# Side-chain chemistry at an antibody interface with a clostridial Rho N-terminal domain protein

A surface rich in polar groups poses a chemical problem: a binder must displace water from them and repay the cost through hydrogen bonds and close packing. The site considered here combines charged and amide-bearing helices with a glycine-containing loop. It belongs to a Rho termination factor N-terminal domain-containing protein from Clostridium, and the binder is an antibody Fv.

Target sequence: MSFKLQKLNVVKMVETEDQKKKLISDGYELIEDEKSDGTENPPDGEGATNYSEMTVQDLQSICKENGLTGYSNLSKDDLVKFIQDNLKK

Starting design: VH: EVQLVQSGAEVKKPGESLRISCKGSGYTFTDYHIEWVRQMPGKGLEWMGDINPKNSDTNYSPSFQGHVTISADKSISTAYLQWSSLKASDTAMYYCARRSLSNGLPFDYWGQGTLVTVSS VL: DIVMTQTPLSLPVTPGEPASISCKSSQSLYNSYYKKDLLTWYLQKPGQSPQLLIYWASNRASGVPDRFSGSGSGTDFTLKISRVEAEDVGVYYCQNMFLYPLTFGQGTKLEIK

Co-folded model of the target and the binder:
């Protein structure tokens, strides 16, 4: 289980309650998300790009080709959301 | 304690090659891009390009693509900006700066600058 | 390329008076994942390297006095200085941090009259 915390520009991922408490005491805010399980994928044959089936390397290449910044340290699941949020053209 | 220390001023002639350096200390070098910025005499700031020292991935401004080469040696925490053939229009102050690999973050620390003068 | 346009280019002020600098981008700087406008302000004091003032349009960097504030969203951004001091003299730049190339505005030279 992991916790995602942010202070100013710094985002940290920690895996224990003690680590989370230490970061909160240092002024980090817990970035809560309700997402623990994935949603269903679109049906086959719709022609939609399925980013979740790509590798991290492929997803990073998409970000680079589109000139985006701020993706280098994202996990795969976060990277998929990052692309979906910023490449809605 | 974070520092970016650049190599010293250079006086060159057109057609000569040059490599200037930017050494980072006081932080984990491979956690940050190194950015290069040109400032021509009396002019504003121009972003030239950057490098991710972890994997050597580079990005160039179209204005500088093919004119300069950006590289890094992460074993000595140093990034480089290099010309194979200088032009008089390359006379400028050159800054390095760092930018975190995450969160769309700004250039938070800058080097002191390297003045490059190219004249006949 | 995102074009960053600053106004005014020259800004003479009387000490103690407010100052305001506009920065407009040719397209939105909003990152939908971070829900932030990726716009940064720098000050370059005479003879010095640039220094970070404001990031994400409105966040003051560590050590920046609270008389500096940033505002705006999308394509329109403003830097304000509530009471100009002599040490605020220099050139102010905005920068696009959303898409490569990471373009700067032309700069606004703040001077004491």
């Amino acid at each position: 289980m992991s916790f995602k915390l942010q202070k100013l520009n710094v985002v940290k991922m920690v895996e224990t309650e003690d680590q989370k408490k230490k970061l909160i005491s240092d002024g980090y805010e817990l970035i809560e998300d309700e997402k623990s399980d994935g949603t269903e994928n679109p049906p086959d044959g719709e022609g939609a790009t399925n980013y979740s089936e790509m590798t991290v390397q492929d997803l990073q290449s998409i970000c680079k080709e589109n000139g985006l910044t701020g993706y280098s340290n994202l996990s795969k699941d976060d990277l998929v959301k990052f692309i979906q949020d910023n490449l809605k053209k | 304690e974070v520092q970016l220390v650049q190599s010293g001023a250079e006086v060159k002639k057109p057609g000569e090659s040059l490599r200037i350096s930017c050494k980072g200390s006081g932080y984990t070098f491979t956690d940050y891009h190194i950015e290069w910025v040109r400032q021509m005499p009396g002019k504003g700031l121009e972003w030239m390009g950057d490098i991710n020292p972890k994997n050597s991935d580079t990005n160039y401004s179209p204005s500088f693509q093919g004119h300069v080469t950006i590289s890094a040696d992460k074993s000595i925490s140093t990034a480089y900006l290099q010309w194979s053939s200088l032009k008089a229009s390359d006379t400028a102050m050159y800054y390095c700066a760092r930018r975190s690999l995450s969160n769309g973050l700004p250039f938070d620390y800058w080097g002191q600058g390297t003045l490059v003068t190219v004249s006949s | 390329d995102i074009v960053m346009t600053q106004t005014p280019l020259s800004l003479p002020v009387t000490p103690g008076e407010p100052a305001s600098i506009s920065c407009k981008s040719s397209q939105s700087l909003y990152n939908s994942y971070y829900k932030k406008d990726l716009l940064t302000w720098y000050l370059q004091k005479p003879g010095q390297s640039p220094q970070l003032l404001i990031y994400w349009a409105s966040n003051r960097a560590s050590g920046v006095p609270d008389r500096f504030s940033g505002s705006g969203s999308g394509t329109d951004f403003t830097l304000k200085i509530s009471r100009v001091e002599a040490e605020d003299v220099g050139v102010y730049y905005c920068q696009n941090m959303f898409l490569y190339p990471l373009t700067f505005g032309q700069g606004t030279k703040l001077e004491i009259k």

All structures are predicted, and every statement about binding rests on computed assessments of their interfaces, not on measurement. Antibody residues are labelled VH or VL and numbered sequentially along each chain. Each mutant is made from, and compared with, the best design so far.

## 1. VH L101→P

VH L101→P is predicted to destabilize the complex. In CDR-H3, the leucine packs against target S72 and N73 and forms a main-chain hydrogen bond with S72. Proline has less nonpolar reach, lacks an amide hydrogen and constrains the loop, any of which could matter, but the mutant has no reliable pose. Leucine stays.

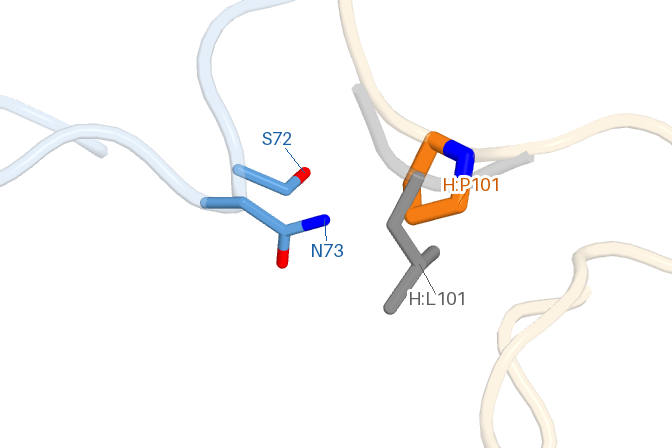
VH L101→P beside target S72 and N73, with the old side chain in gray, the new one in orange and target residues in blue. Here and below, any dashes link polar atoms that lie close in one sampled model; the text follows the consensus of the predictions, so the two can differ.

## 2. VL Y100→V

With VL Y100→V, predicted affinity is essentially unchanged. Valine preserves this CDR-L3 position's main-chain hydrogen bond and packing with target G67, but not the tyrosine's contact with T69. Hydrogen bonds from VH N59 to target K64 and from VL F98 to target T69 also disappear. The ring appears dispensable, although the mutation is not adopted here.

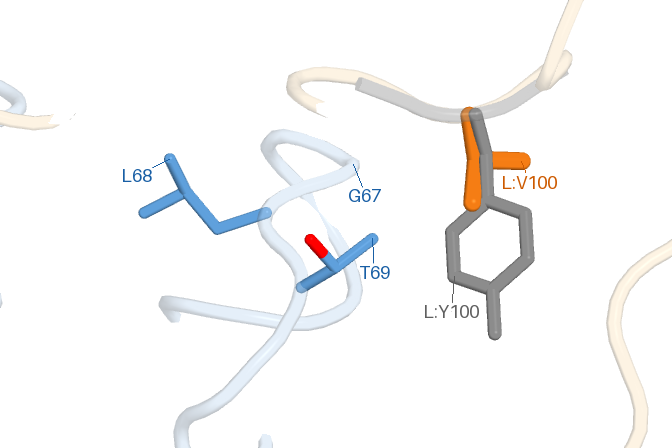
VL Y100→V near target G67, L68 and T69.

## 3. VH N59→F

VH N59→F leaves predicted affinity about where it was. In CDR-H2, a hydrogen bond to target K64 gives way to packing against the same lysine, and the VH T58 backbone loses its bond to K64. Nonpolar contact may roughly compensate for the polar losses. The starting design remains the best so far.

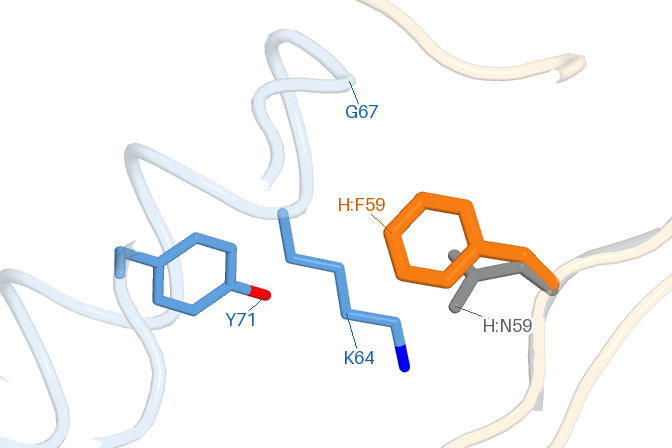
VH N59→F with target K64, G67 and Y71.

## 4. VH D57→W

Predicted affinity rises with VH D57→W. The CDR-H2 aspartate packs against target K64 and forms a salt bridge with it, whereas tryptophan lies across Q60, S61 and K64. An exposed ion pair competes with water, so broader coverage of the helix plausibly outweighs both the lost salt bridge and a lost main-chain bond between VL F98 and target T69. This mutant becomes the best design so far.

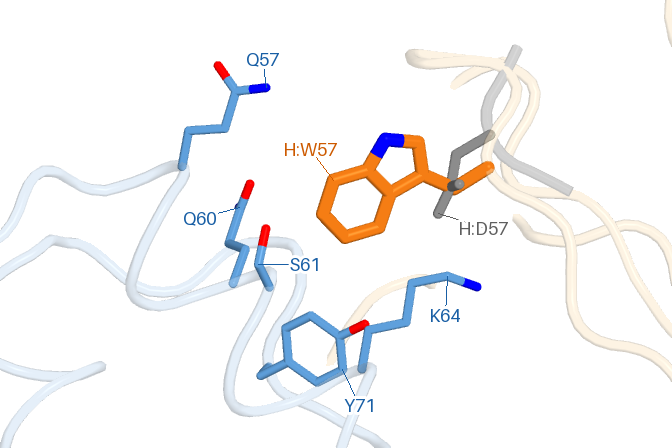
VH D57→W beside target Q60, S61 and K64.

## 5. VL L99→Q

VL L99→Q is predicted to impair binding. The CDR-L3 leucine packs against target L68; glutamine instead touches G67 and hydrogen-bonds to the N66 backbone. Packing also disappears between VL F98 and target L68, and between VH S102 and target N73. The new bond seems a poor exchange for the hydrophobic contacts at L68, and leucine is retained.

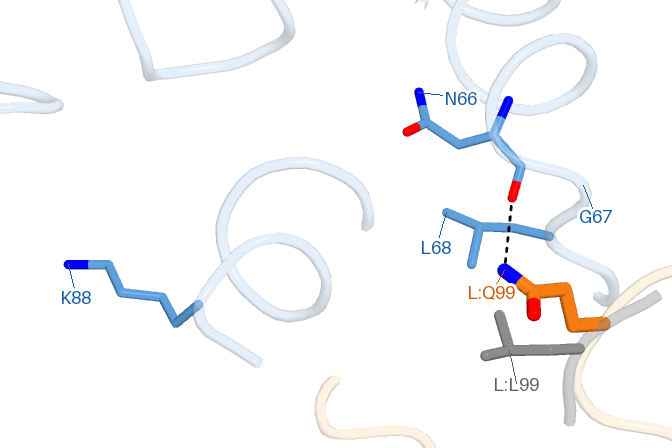
VL L99→Q near target N66, G67 and L68.

## 6. VH S102→D and VL Y100→K

Together, VH S102→D and VL Y100→K are predicted to destabilize the complex severely. The CDR-H3 serine packs against target N73 and the tyrosine against G67 and T69, so both new charges replace residues that face an uncharged loop. Desolvation could be costly, but without a dependable pose neither mutation can be singled out. Both are dropped.

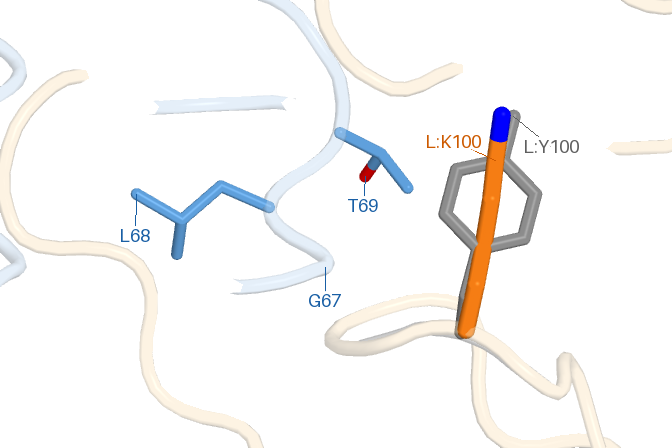
VL Y100→K beside target G67, L68 and T69.

## 7. VH N59→D and VL N31→L

Predicted affinity falls sharply for VH N59→D with VL N31→L. The two asparagines hydrogen-bond to target K64 and N86, respectively. Aspartate could in principle pair with the lysine, whereas leucine in CDR-L1 cannot supply a side-chain hydrogen bond. No trustworthy pose emerges to separate these effects, and both asparagines stay.

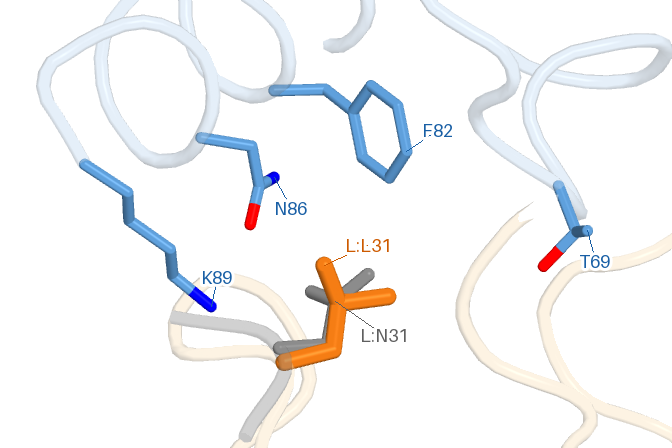
VL N31→L with target T69, F82, N86 and K89.

## 8. VH H33→V and VL Q27→P

The mutant carrying VH H33→V and VL Q27→P has lower predicted affinity. The CDR-H1 histidine only grazes target S72, and the CDR-L1 glutamine has no persistent target contact. The contacts do not explain the loss, and the mutant's pose is uncertain; altered loop shape is one possibility. Neither mutation is kept.

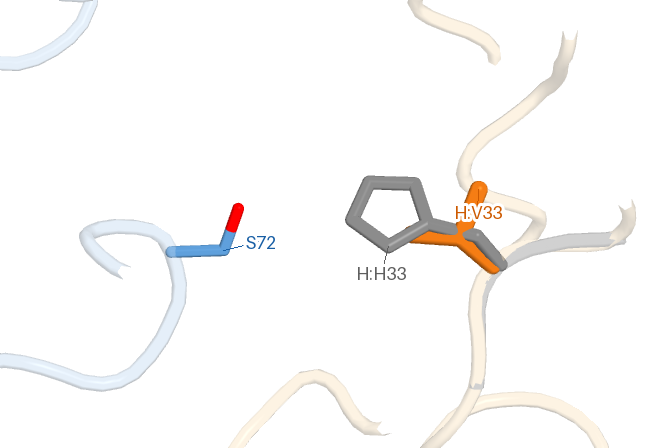
VH H33→V near target S72, with the mutant laid onto the earlier design's pose.

## 9. VL S32→K

VL S32→K is predicted to improve binding. Like serine, this CDR-L1 lysine packs against target D85 and hydrogen-bonds to N86 through its backbone. Elsewhere, VH S102 switches from packing against target N73 to hydrogen-bonding with it. A positive charge near the acidic D85 may help, although no salt bridge appears. The lysine joins VH W57 in the best design so far.

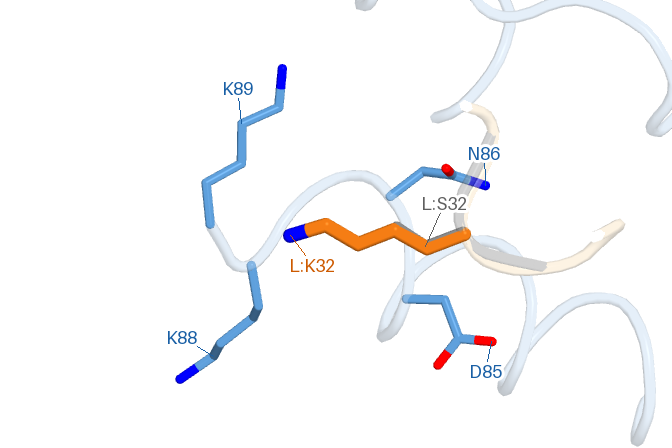
VL S32→K beside target D85, N86, K88 and K89.

## 10. VH R99→V and VH G104→R

Combining VH R99→V with VH G104→R lowers predicted affinity. These CDR-H3 residues originally brush the target loop, the arginine at T69 and G70 and the glycine at G70; neither replacement keeps a consistent contact. VL Y100 gains packing on target L68, but VL F98 loses it, and the bond from VH S102 to target N73 disappears. The effect may be indirect, through loop geometry. The pair is set aside.

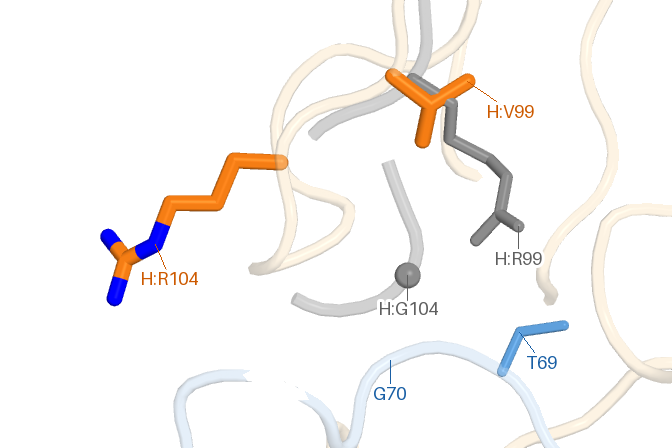
VH R99→V and VH G104→R near target T69 and G70.

## 11. VL Y33→I

Predicted affinity is much lower with VL Y33→I. The CDR-L1 tyrosine packs against target L74, K81 and F82, whose side chains all offer nonpolar surface. Isoleucine is hydrophobic but shorter and β-branched, and probably cannot cover this patch as a flat ring does. The mutant cannot be placed with confidence and is not retained.

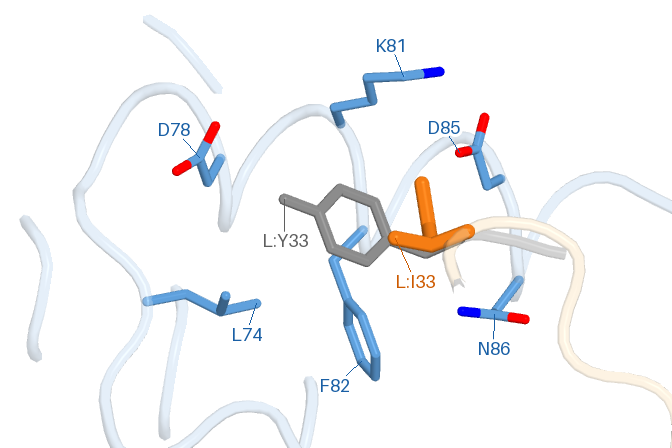
VL Y33→I near target L74, K81 and F82, with the mutant laid onto the earlier design's pose.

## 12. VL Y30→S and VL L99→S

VL Y30→S together with VL L99→S is predicted to impair binding. VL position 30 makes only glancing contact with target N86 before and after. At VL position 99, serine gives up packing on target L68 and merely skims G67 and T69, while VL F98 also loses L68. The resemblance to VL L99→Q points to lost hydrophobic packing, though the two mutations are not separated. Both are discarded.

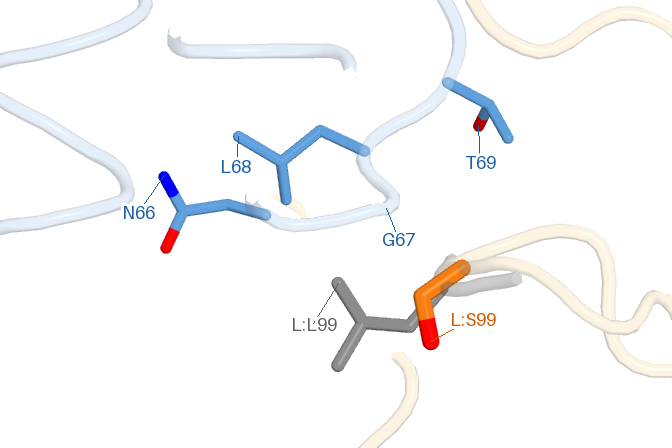
VL L99→S with target N66, G67, L68 and T69.

## 13. VL N31→Y and VL Y33→M

With VL N31→Y and VL Y33→M, predicted affinity drops steeply. The first replaces the small amide bonded to target N86 with a bulky ring; the second replaces the ring on L74, K81 and F82 with a flexible chain. Either could disturb the fit of CDR-L1, and no reliable pose distinguishes them. The best design so far is unchanged.

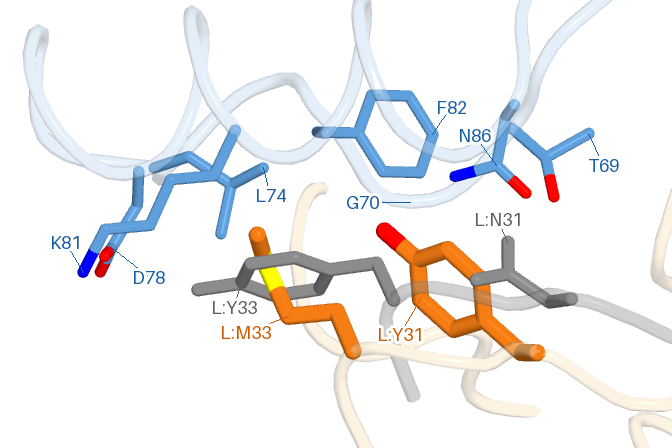
VL N31→Y and VL Y33→M among target L74, K81, F82 and N86.

## 14. VH L101→K

VH L101→K is predicted to destabilize the complex greatly. Leucine packs against target S72 and N73, neither of which offers lysine a countercharge. The mutant's pose is unresolved, but this result and the proline mutant together suggest a need for leucine's nonpolar shape on an unconstrained backbone. Leucine again stays.

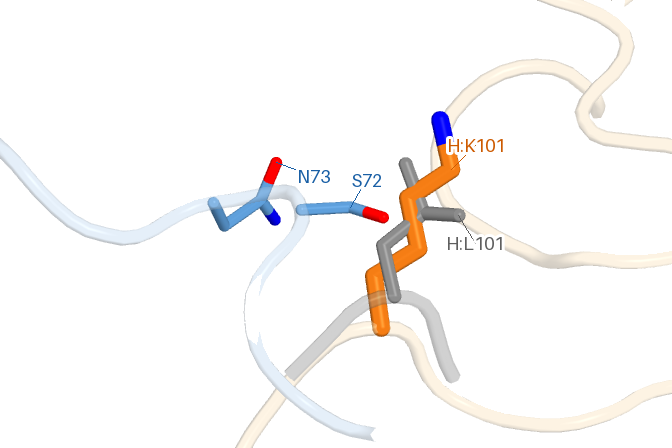
VH L101→K near target S72 and N73, with the mutant laid onto the earlier design's pose.

## 15. VH S102→K

Predicted affinity hardly moves with VH S102→K. The serine's hydrogen bond to target N73 gives way to faint contacts with G70 and N73, and VH L101 stops packing on N73. That hydrogen bond therefore seems to contribute little, and the lysine may remain largely solvated. Serine is kept.

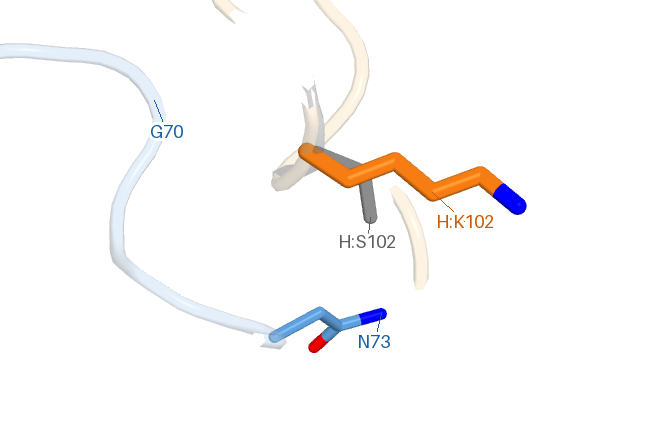
VH S102→K near target G70 and N73, with the old binder laid onto the new pose.

## 16. VH S102→N and VL Y33→Q

VH S102→N combined with VL Y33→Q is predicted to impair binding severely. Asparagine could still hydrogen-bond to target N73, but glutamine replaces the ring on L74, K81 and F82 with a polar amide. No credible pose is available. Given the single mutants at these positions, loss of the ring is the likelier cause. Neither mutation is carried forward.

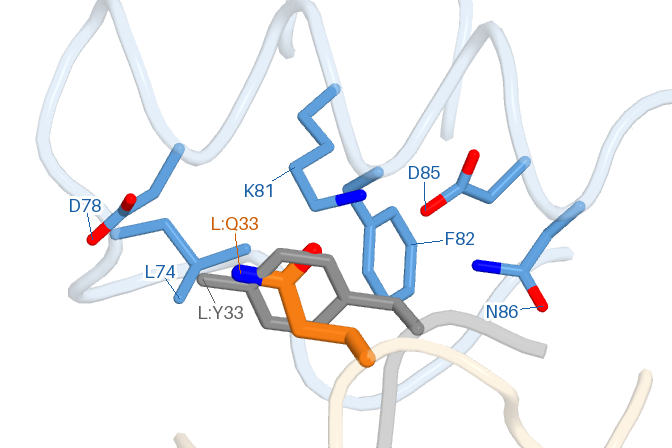
VL Y33→Q beside target L74, D78, K81 and F82.

## 17. VL Y33→F and VL Y100→V

Predicted affinity is higher with VL Y33→F and VL Y100→V. Phenylalanine keeps the contacts with target L74, K81 and F82 and adds D78, perhaps because the ring seats differently without its hydroxyl. Valine retains the main-chain bond and packing with target G67 but loses T69. Valine alone was neutral in the starting design, which hints at a benefit from phenylalanine without isolating it. Both enter the best design so far.

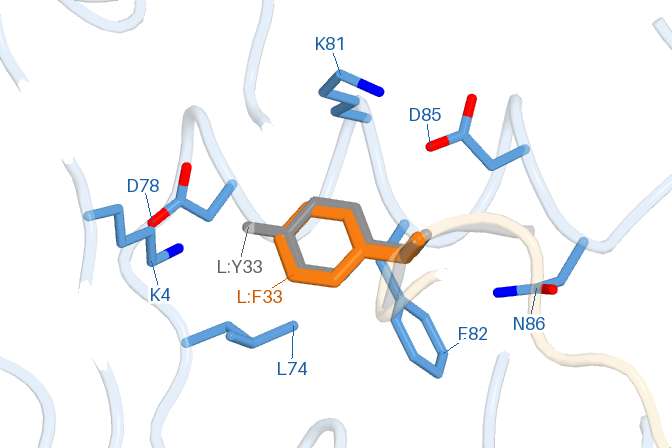
VL Y33→F among target L74, D78, K81 and F82, with the old binder laid onto the new pose.

## 18. VL K32→Y and VL Y34→L

For VL K32→Y with VL Y34→L, predicted affinity falls markedly. Tyrosine at VL position 32 preserves the contacts with target D85 and N86, although the charge is gone. Leucine at VL position 34 loses both the hydrogen bond to the target G70 backbone and the packing on G70 and F82. These losses make VL Y34→L the more probable cause, though it is not tested alone. Both mutations are dropped.

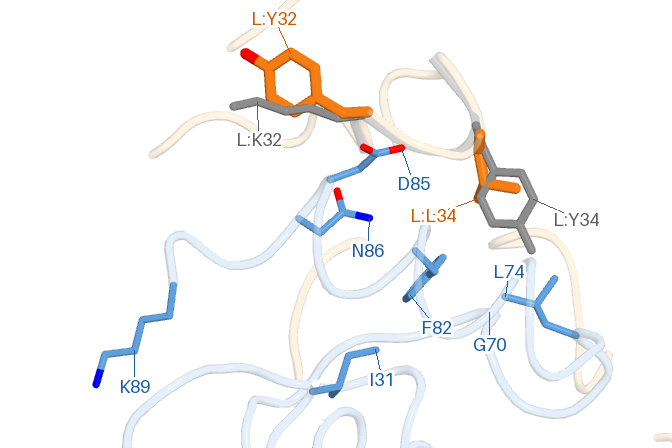
VL K32→Y and VL Y34→L near target G70, F82, D85 and N86.

## The final design and the requirements of the site

The best design overall is mutant 17, which carries VH D57→W, VL S32→K, VL Y33→F and VL Y100→V. Its predicted affinity is far higher than that of the starting design, and its modelled interface is moderately confident.

Final design: VH: EVQLVQSGAEVKKPGESLRISCKGSGYTFTDYHIEWVRQMPGKGLEWMGDINPKNSWTNYSPSFQGHVTISADKSISTAYLQWSSLKASDTAMYYCARRSLSNGLPFDYWGQGTLVTVSS VL: DIVMTQTPLSLPVTPGEPASISCKSSQSLYNKFYKKDLLTWYLQKPGQSPQLLIYWASNRASGVPDRFSGSGSGTDFTLKISRVEAEDVGVYYCQNMFLVPLTFGQGTKLEIK

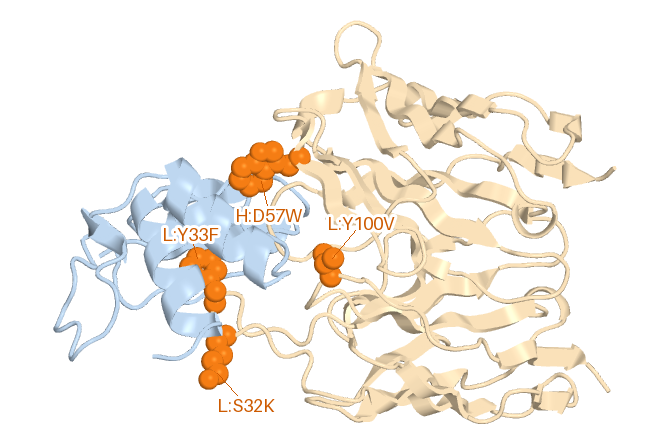
The final complex, with the target in pale blue, the binder in pale orange and the side chains that differ from the start as orange spheres.

On the target helices, the predictions favor aromatic coverage: tryptophan at VH 57 across target Q60, S61 and K64, and a ring at VL 33 against target L74, K81 and F82. They also favor lysine over serine at VL 32, beside target D85. Paired mutations give weaker support for keeping VL N31, which bonds to target N86, and VL Y34, which bridges target G70 and F82.

Along the target loop, the predictions favor leucine at VL 99 and VH 101, packing against target L68 and S72–N73, respectively. Main-chain hydrogen bonds from VL M97, VL V100 and VH L101 to target T69, G67 and S72 complete this grip. There is more latitude at VH 59, VH 102 and VL 100, which tolerate phenylalanine, lysine and valine, respectively.

The changes to avoid are nonaromatic residues at VL 33, polar residues at VL 99, and proline or lysine at VH 101. Residues with little direct contact also call for caution, since changing them can lower predicted affinity.